Student: The target is the bacterial small ribosomal subunit protein uS8: MISDPIADMLTTIRNGGAAKNKIVETPTSKIKLEILKVLKDSLYITDYKLEDRVIKIFLKYYDKDFVIQRIKRISKPGVRIYRKSKGIKKTLGGHGMQIVSTPKGLMTDNQARKEKMGGEVLCEIW

The starting design is a 64-residue minibinder: PVTEREVLELLHEAMVLARRIKREGASPEKVEKVYRLIYKAAEQEDDNEARAKYLREAIRIAKQ

The predicted pose of the binder on its target:
């Protein structure tokens, strides 16, 4: 099986939210930190902190219910998914978001469309 | 004026409430109405005032 650290982090977040954990941990990497910044800026998580080689992810709840309903890996090792800017479709009629890896960095699907940039669709959240 | 952050906060609350009322056995009609209002908010794209209006209504109905 090809390693997929992004998928591992997303699964950790999903399982942590299902278990109502306040904090989950994942081994650090640059791409994980970039994804977490987008999640924080979009208010899907409360915060994240790098401590030593571990990222602590502070999960967000609204009155004890996990904010993230679905978190899905899109582009995977061995099956990469790229989209031109016009091909980046809105998730759930515009309510969710996709995180897109572009030449200018990771951004939301809405940001990528506004900047007319395509890229690799890493994951989808709603 | 209503900010993007305020709209995101309303969106997350509305989405959580929609899941909660469905889990708690609210009528399919109530659940559908809440989701329909959330979808209408998304149709307003760059109009944060309109987005917030629909999302607040979704929240209000979900809390009934």

Where do they meet?

Tutor: Every structure and binding outcome here is computed rather than measured. The binder's first helix lies across the target, with L8 against target S42 and L43. Binder H12 hydrogen-bonds to the backbone of those two residues and nestles against target L43, Y44 and V67. Further along, binder R19 reaches target F66 and Q69, while binder R20 and R23 face an acidic target loop carrying D63 and D65. The second helix meets target G94 and H95, and binder E45 and D46 pair with target K90 and K114. Each variant is compared with the template, the best design so far.

Student: Does the variant with R to V at position 19 and E to Q at position 45 enhance binding?

Tutor: No, predicted binding is about the same, so the template stays. Valine still rests against target Q69 but loses arginine's hydrogen bonds to it and to the F66 backbone. Neutral glutamine gives up the salt bridge to target K90. These polar links appear dispensable here.

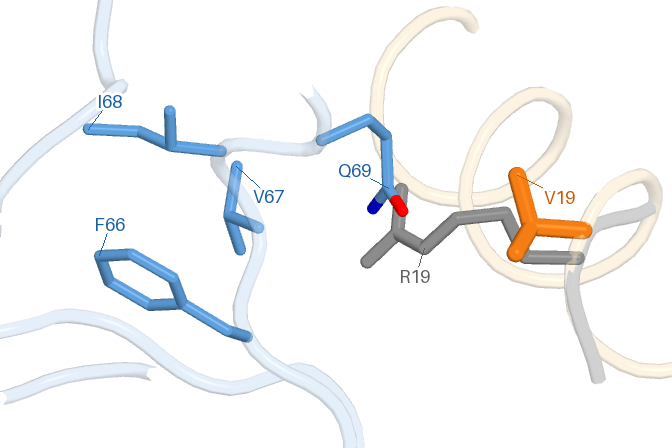
R to V at position 19, with the old side chain gray, the new one orange, and target F66, V67, I68 and Q69 blue. Throughout, dashed lines are the polar contacts of just the one model drawn; only those that persist from model to model count as bonds in the text.

Student: Where does L to P at position 8 with R to M at position 20 land relative to the template?

Tutor: Far below it in predicted binding, with no reliable placement of the binder. Proline may disrupt the helix where leucine meets target S42 and L43, and methionine cannot form arginine's salt bridges to target D63 and D65. Either replacement could be responsible.

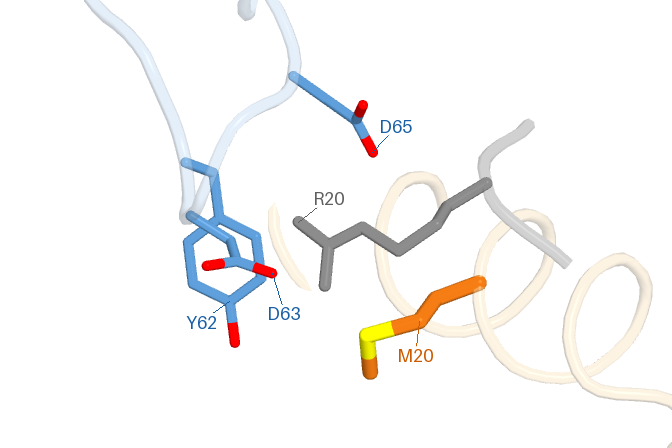
R to M at position 20, with target Y62, D63 and D65.

Student: Do L to Y at position 8 and A to G at position 42 make the binder stick better?

Tutor: No, they make predicted binding worse. Tyrosine touches target S42 and L43 just as leucine does, while glycine loses alanine's contact with target G94. Glycine may also loosen the second helix, though the two replacements are not separated.

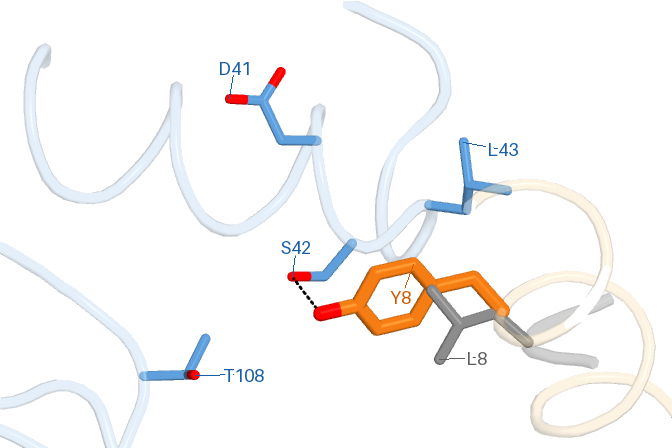
L to Y at position 8, with target D41, S42, L43 and T108.

Student: Would H to D at position 12 with Y to I at position 39 bind more weakly than the template, or more strongly?

Tutor: Far more weakly, the prediction says, and no dependable binding arrangement emerges. Aspartate puts a negative charge where histidine meets the target backbone and nonpolar L43 and V67, which is probably costly. Removing the tyrosine ring beside target H95 may contribute.

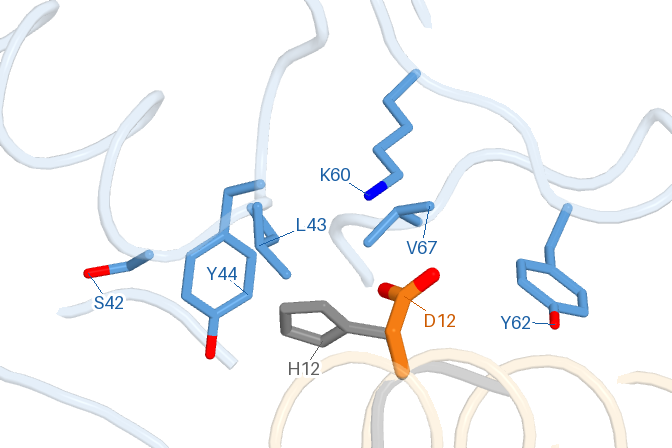
H to D at position 12, laid onto the template's pose, with target S42, L43, Y44 and V67.

Student: True or false: R to Q at position 19 with R to H at position 20 changes binding very little.

Tutor: False; predicted binding deteriorates. Glutamine keeps a hydrogen bond to target Q69 but loses the one to the F66 backbone. Histidine only grazes target D65, whereas binder R20 pairs with both aspartates and bonds to the loop's backbone. A shorter, mostly neutral side chain seems ill suited there.

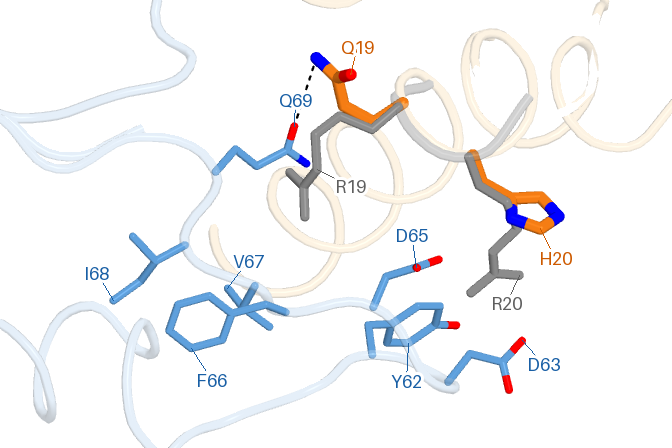
R to Q at position 19 and R to H at position 20, with target D63, D65, F66 and Q69.

Student: Does H to I at position 12 with R to W at position 19 enhance binding?

Tutor: No, it reduces predicted binding. Isoleucine still sits against target L43, Y44 and V67, and tryptophan against target Q69, but both positions lose their hydrogen bonds. Since the valine variant tolerates that loss at position 19, suspicion falls on position 12, although tryptophan's bulk could matter too.

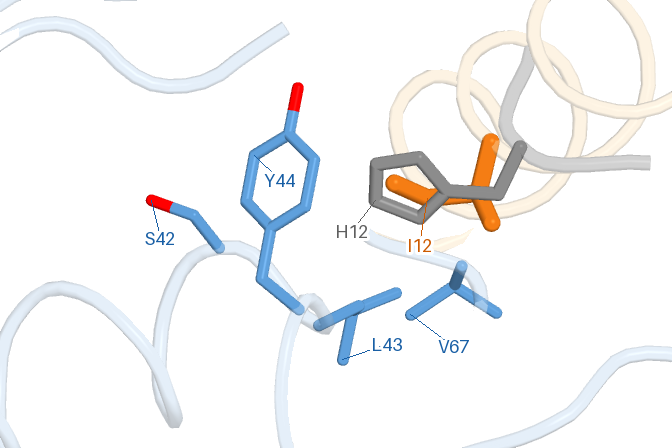
H to I at position 12, with target S42, L43, Y44 and V67.

Student: Where does E to I at position 9 with I to Q at position 38 land?

Tutor: Below the template in predicted binding. Position 9 nearly loses contact with target L43, while glutamine stays against target H95 and adds a hydrogen bond to it. Binder L17 also gains contact with target Y62, so the contacts do not readily explain the decline.

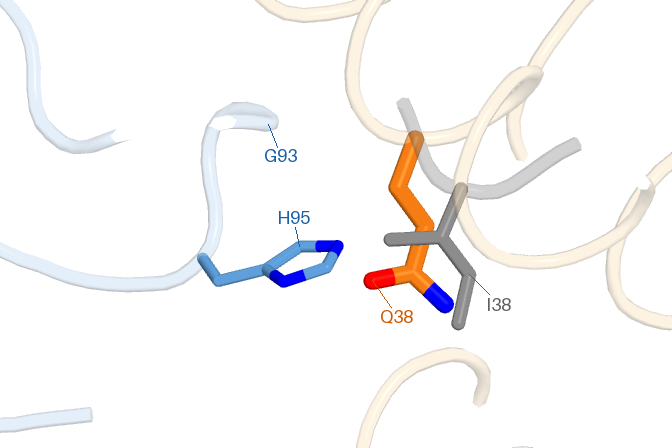
I to Q at position 38, with target G93 and H95.

Student: Would R to Y at position 20 with Y to S at position 39 make binding weaker or stronger?

Tutor: Weaker, most likely, as modelled. The new tyrosine merely brushes target D65, without arginine's salt bridges or backbone hydrogen bonds. Serine hydrogen-bonds to target H95, and binder E9 pairs with target K60, but these gains apparently do not compensate.

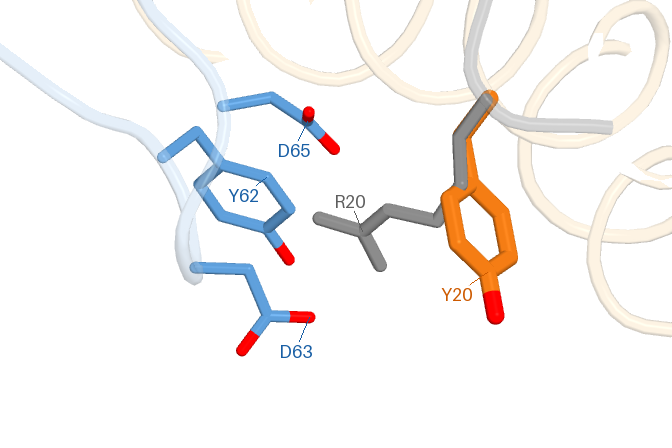
R to Y at position 20, with target Y62, D63 and D65.

Student: True or false: H to Q at position 12 with V to F at position 16 makes little difference.

Tutor: False; predicted binding deteriorates sharply, and the binder's placement becomes uncertain. Glutamine lacks the ring that fits against target L43, Y44 and V67, and phenylalanine may be too large for valine's place beside target Y62 and D65.

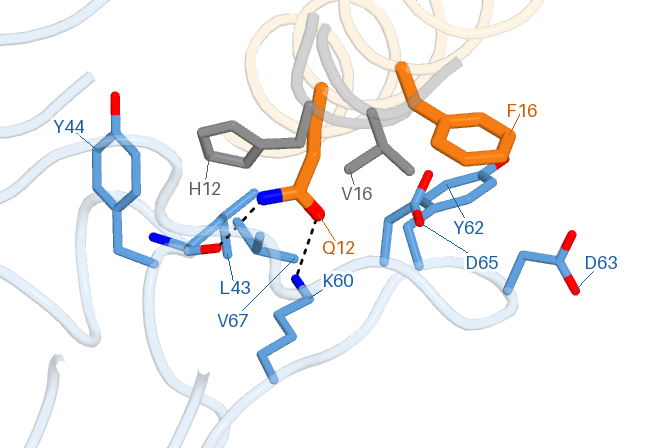
H to Q at position 12 and V to F at position 16, with target L43, Y44, Y62, D65 and V67.

Student: Does R to H at position 23 with E to D at position 45 leave binding much as it is?

Tutor: No, predicted binding deteriorates. Histidine loses the salt bridge to target D65. Aspartate keeps glutamate's charge but, being one carbon shorter, hardly reaches target K90. The earlier variant with glutamine at position 45 tolerates losing that bridge, which points tentatively to position 23.

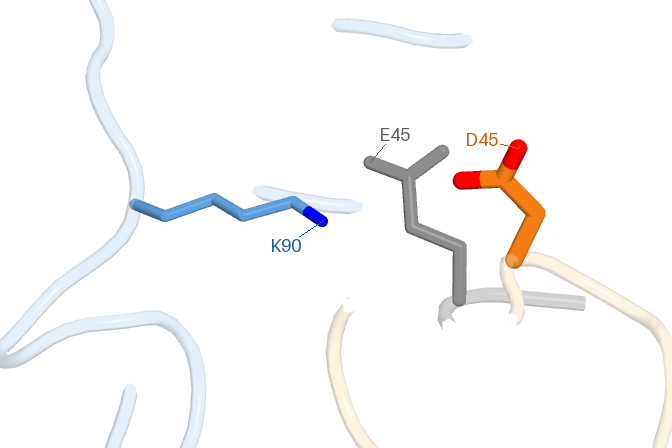
E to D at position 45, with target K90.

Student: Does L to G at position 11 with Y to R at position 35 enhance binding?

Tutor: Yes, it enhances predicted binding, and this variant becomes the template. Glycine largely gives up leucine's contact with target H95. Tyrosine only skims target Q69, and arginine finds no steady partner. The gain appears next door: binder H12 now touches and hydrogen-bonds to target H95, which parts from binder Y39. Removing leucine may let the two histidines meet, but neither replacement is tested alone.

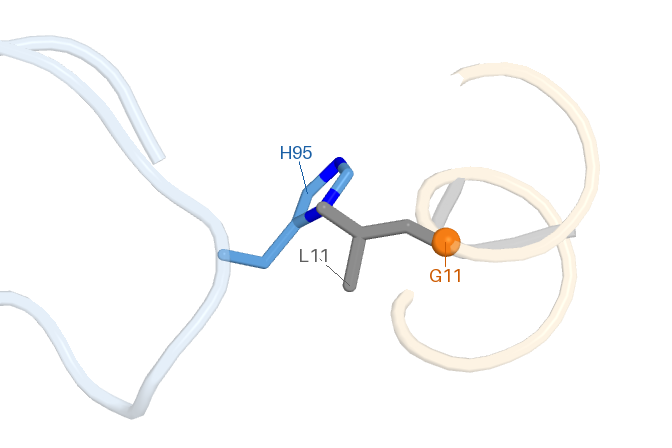
L to G at position 11, with target H95.

Student: Where does L to Y at position 8 with M to S at position 15 land relative to this template?

Tutor: Below it, by prediction. Tyrosine again keeps leucine's contacts with target S42 and L43, while small serine loses most of methionine's contact with target H95. That loss may matter, though tyrosine at position 8 is common to both this decline and an earlier one.

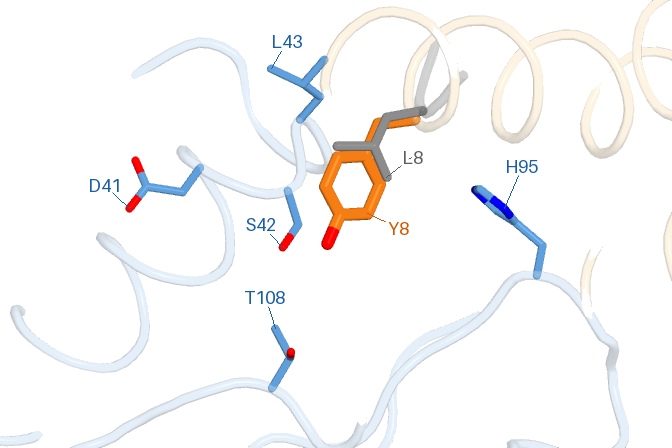
L to Y at position 8, with target D41, S42, L43 and H95.

Student: Do E to I at position 13 and Y to V at position 39 make the binder stick better?

Tutor: Yes, they improve predicted binding, and both enter the template. Isoleucine settles against target Y62, which glutamate scarcely reaches in the preceding template, and binder L17 joins it. Binder E9 trades contact with target L43 for a salt bridge to K60. Position 39 only grazes target G94 either way. A nonpolar surface for the Y62 ring is a plausible explanation, though valine may contribute.

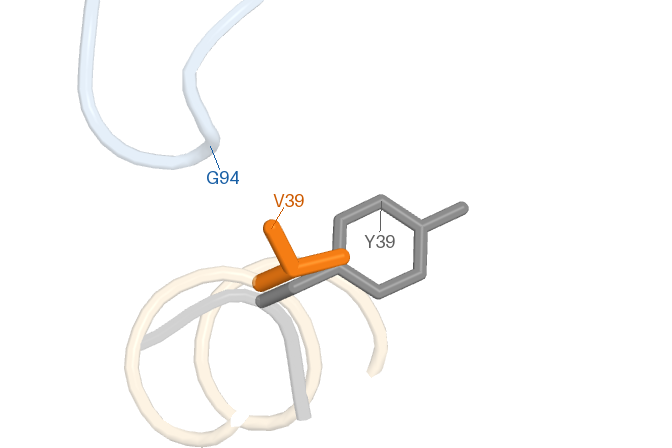
Y to V at position 39, with target G94.

Student: Would R to D at position 19 with R to F at position 20 make binding weaker or stronger?

Tutor: Weaker is the prediction. Aspartate loses the hydrogen bond to the target F66 backbone and most contact with Q69. Phenylalanine loses the salt bridges to target D63 and D65. Removing two positive charges and adding a negative one probably suits this acidic loop poorly.

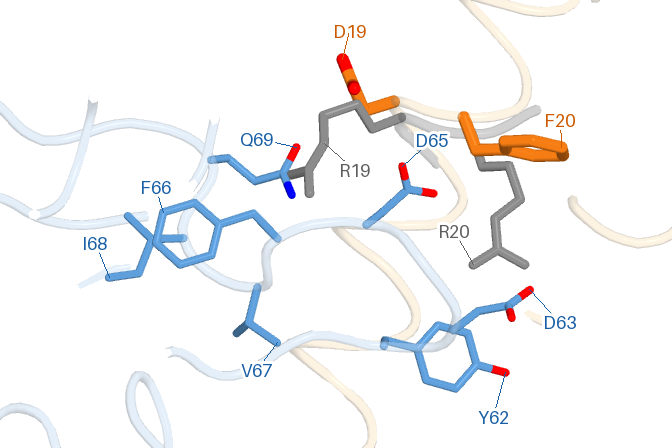
R to D at position 19 and R to F at position 20, with target D63, D65, F66 and Q69.

Student: True or false: on the current template, H to Q at position 12 with V to F at position 16 changes binding very little.

Tutor: False; predicted binding deteriorates greatly. Glutamine keeps the backbone hydrogen bonds to target S42 and L43 and adds a bond to Y62, but loses Y44, V67 and H95. Phenylalanine meets target Y62, D63 and D65, while binder E9, L17 and R19 lose their links to target K60, Y62 and F66, respectively. Hydrogen bonds alone may not replace histidine's fit, or phenylalanine may displace the helix.

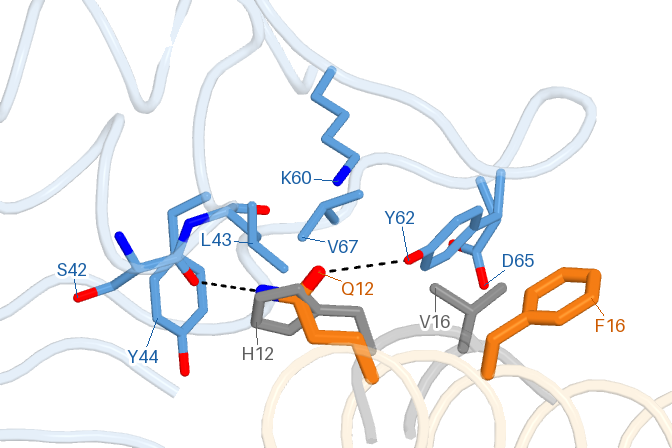
H to Q at position 12 and V to F at position 16, with target S42, L43, Y44, Y62 and D65.

Student: Does R to I at position 20 with R to K at position 23 enhance binding?

Tutor: No, it reduces predicted binding. Isoleucine touches target D65 but cannot pair with either aspartate. Lysine, although positive, does not maintain the bridge to target D65, suggesting that arginine's reach and shape matter alongside its charge.

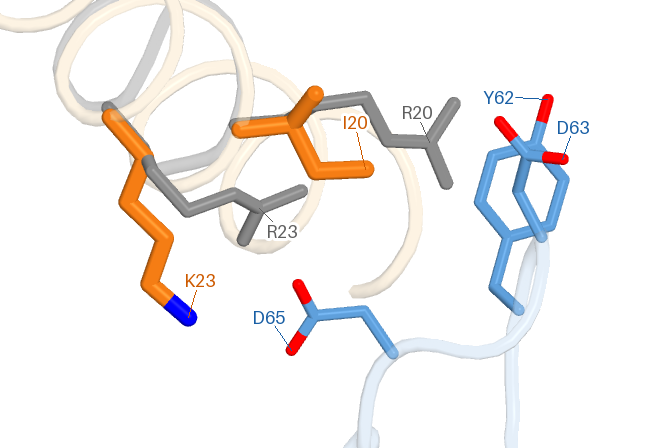
R to I at position 20 and R to K at position 23, with target Y62, D63 and D65.

Student: Where does R to V at position 20 with R to M at position 23 land?

Tutor: Below the template in predicted binding. Valine lies against target D65, and methionine makes no lasting contact. Both positions lose their salt bridges, and nonpolar contact seems a poor substitute.

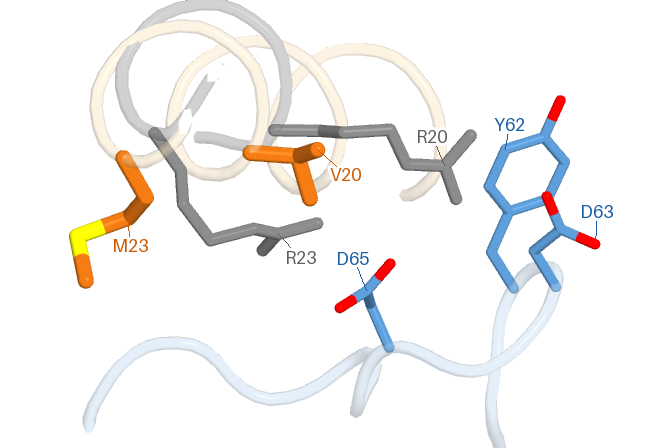
R to V at position 20 and R to M at position 23, with target Y62, D63 and D65.

Student: Which design is best overall?

Tutor: The one carrying L to G at position 11, E to I at position 13, Y to R at position 35 and Y to V at position 39. Its predicted binding is far better than the starting design's, and its interface is modelled with confidence: PVTEREVLELGHIAMVLARRIKREGASPEKVEKVRRLIVKAAEQEDDNEARAKYLREAIRIAKQ

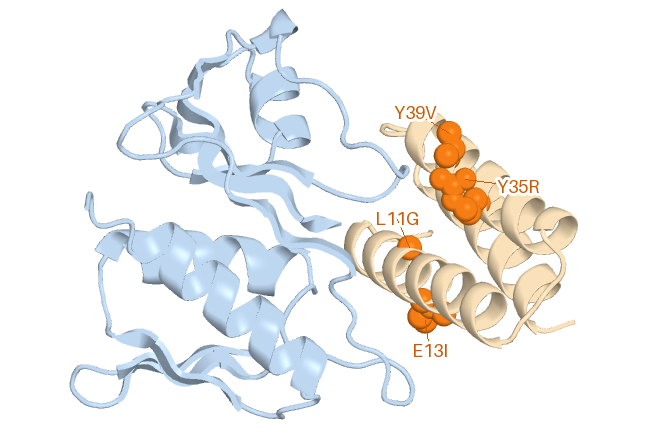
The final complex, with the target pale blue, the binder pale orange and side chains that differ from the start as orange spheres.

Student: What does this target want from a binder?

Tutor: The replacements come in pairs, so individual roles are inferred. The predictions favor histidine at binder position 12, bonding to the target backbone at S42 and L43 while fitting against Y44, V67 and H95, perhaps helped by a small neighbor at position 11. They favor nonpolar I13, V16 and L17 on the binder around target Y62, binder L8 against target L43, and binder M15 against target H95. Arginines at positions 20 and 23 suit the acidic loop, while binder R19 and E45 seem more negotiable. The predictions argue against proline or tyrosine at position 8, a bulky ring at position 16, replacing the histidine at position 12, and leaving target D63 and D65 without their arginine partners.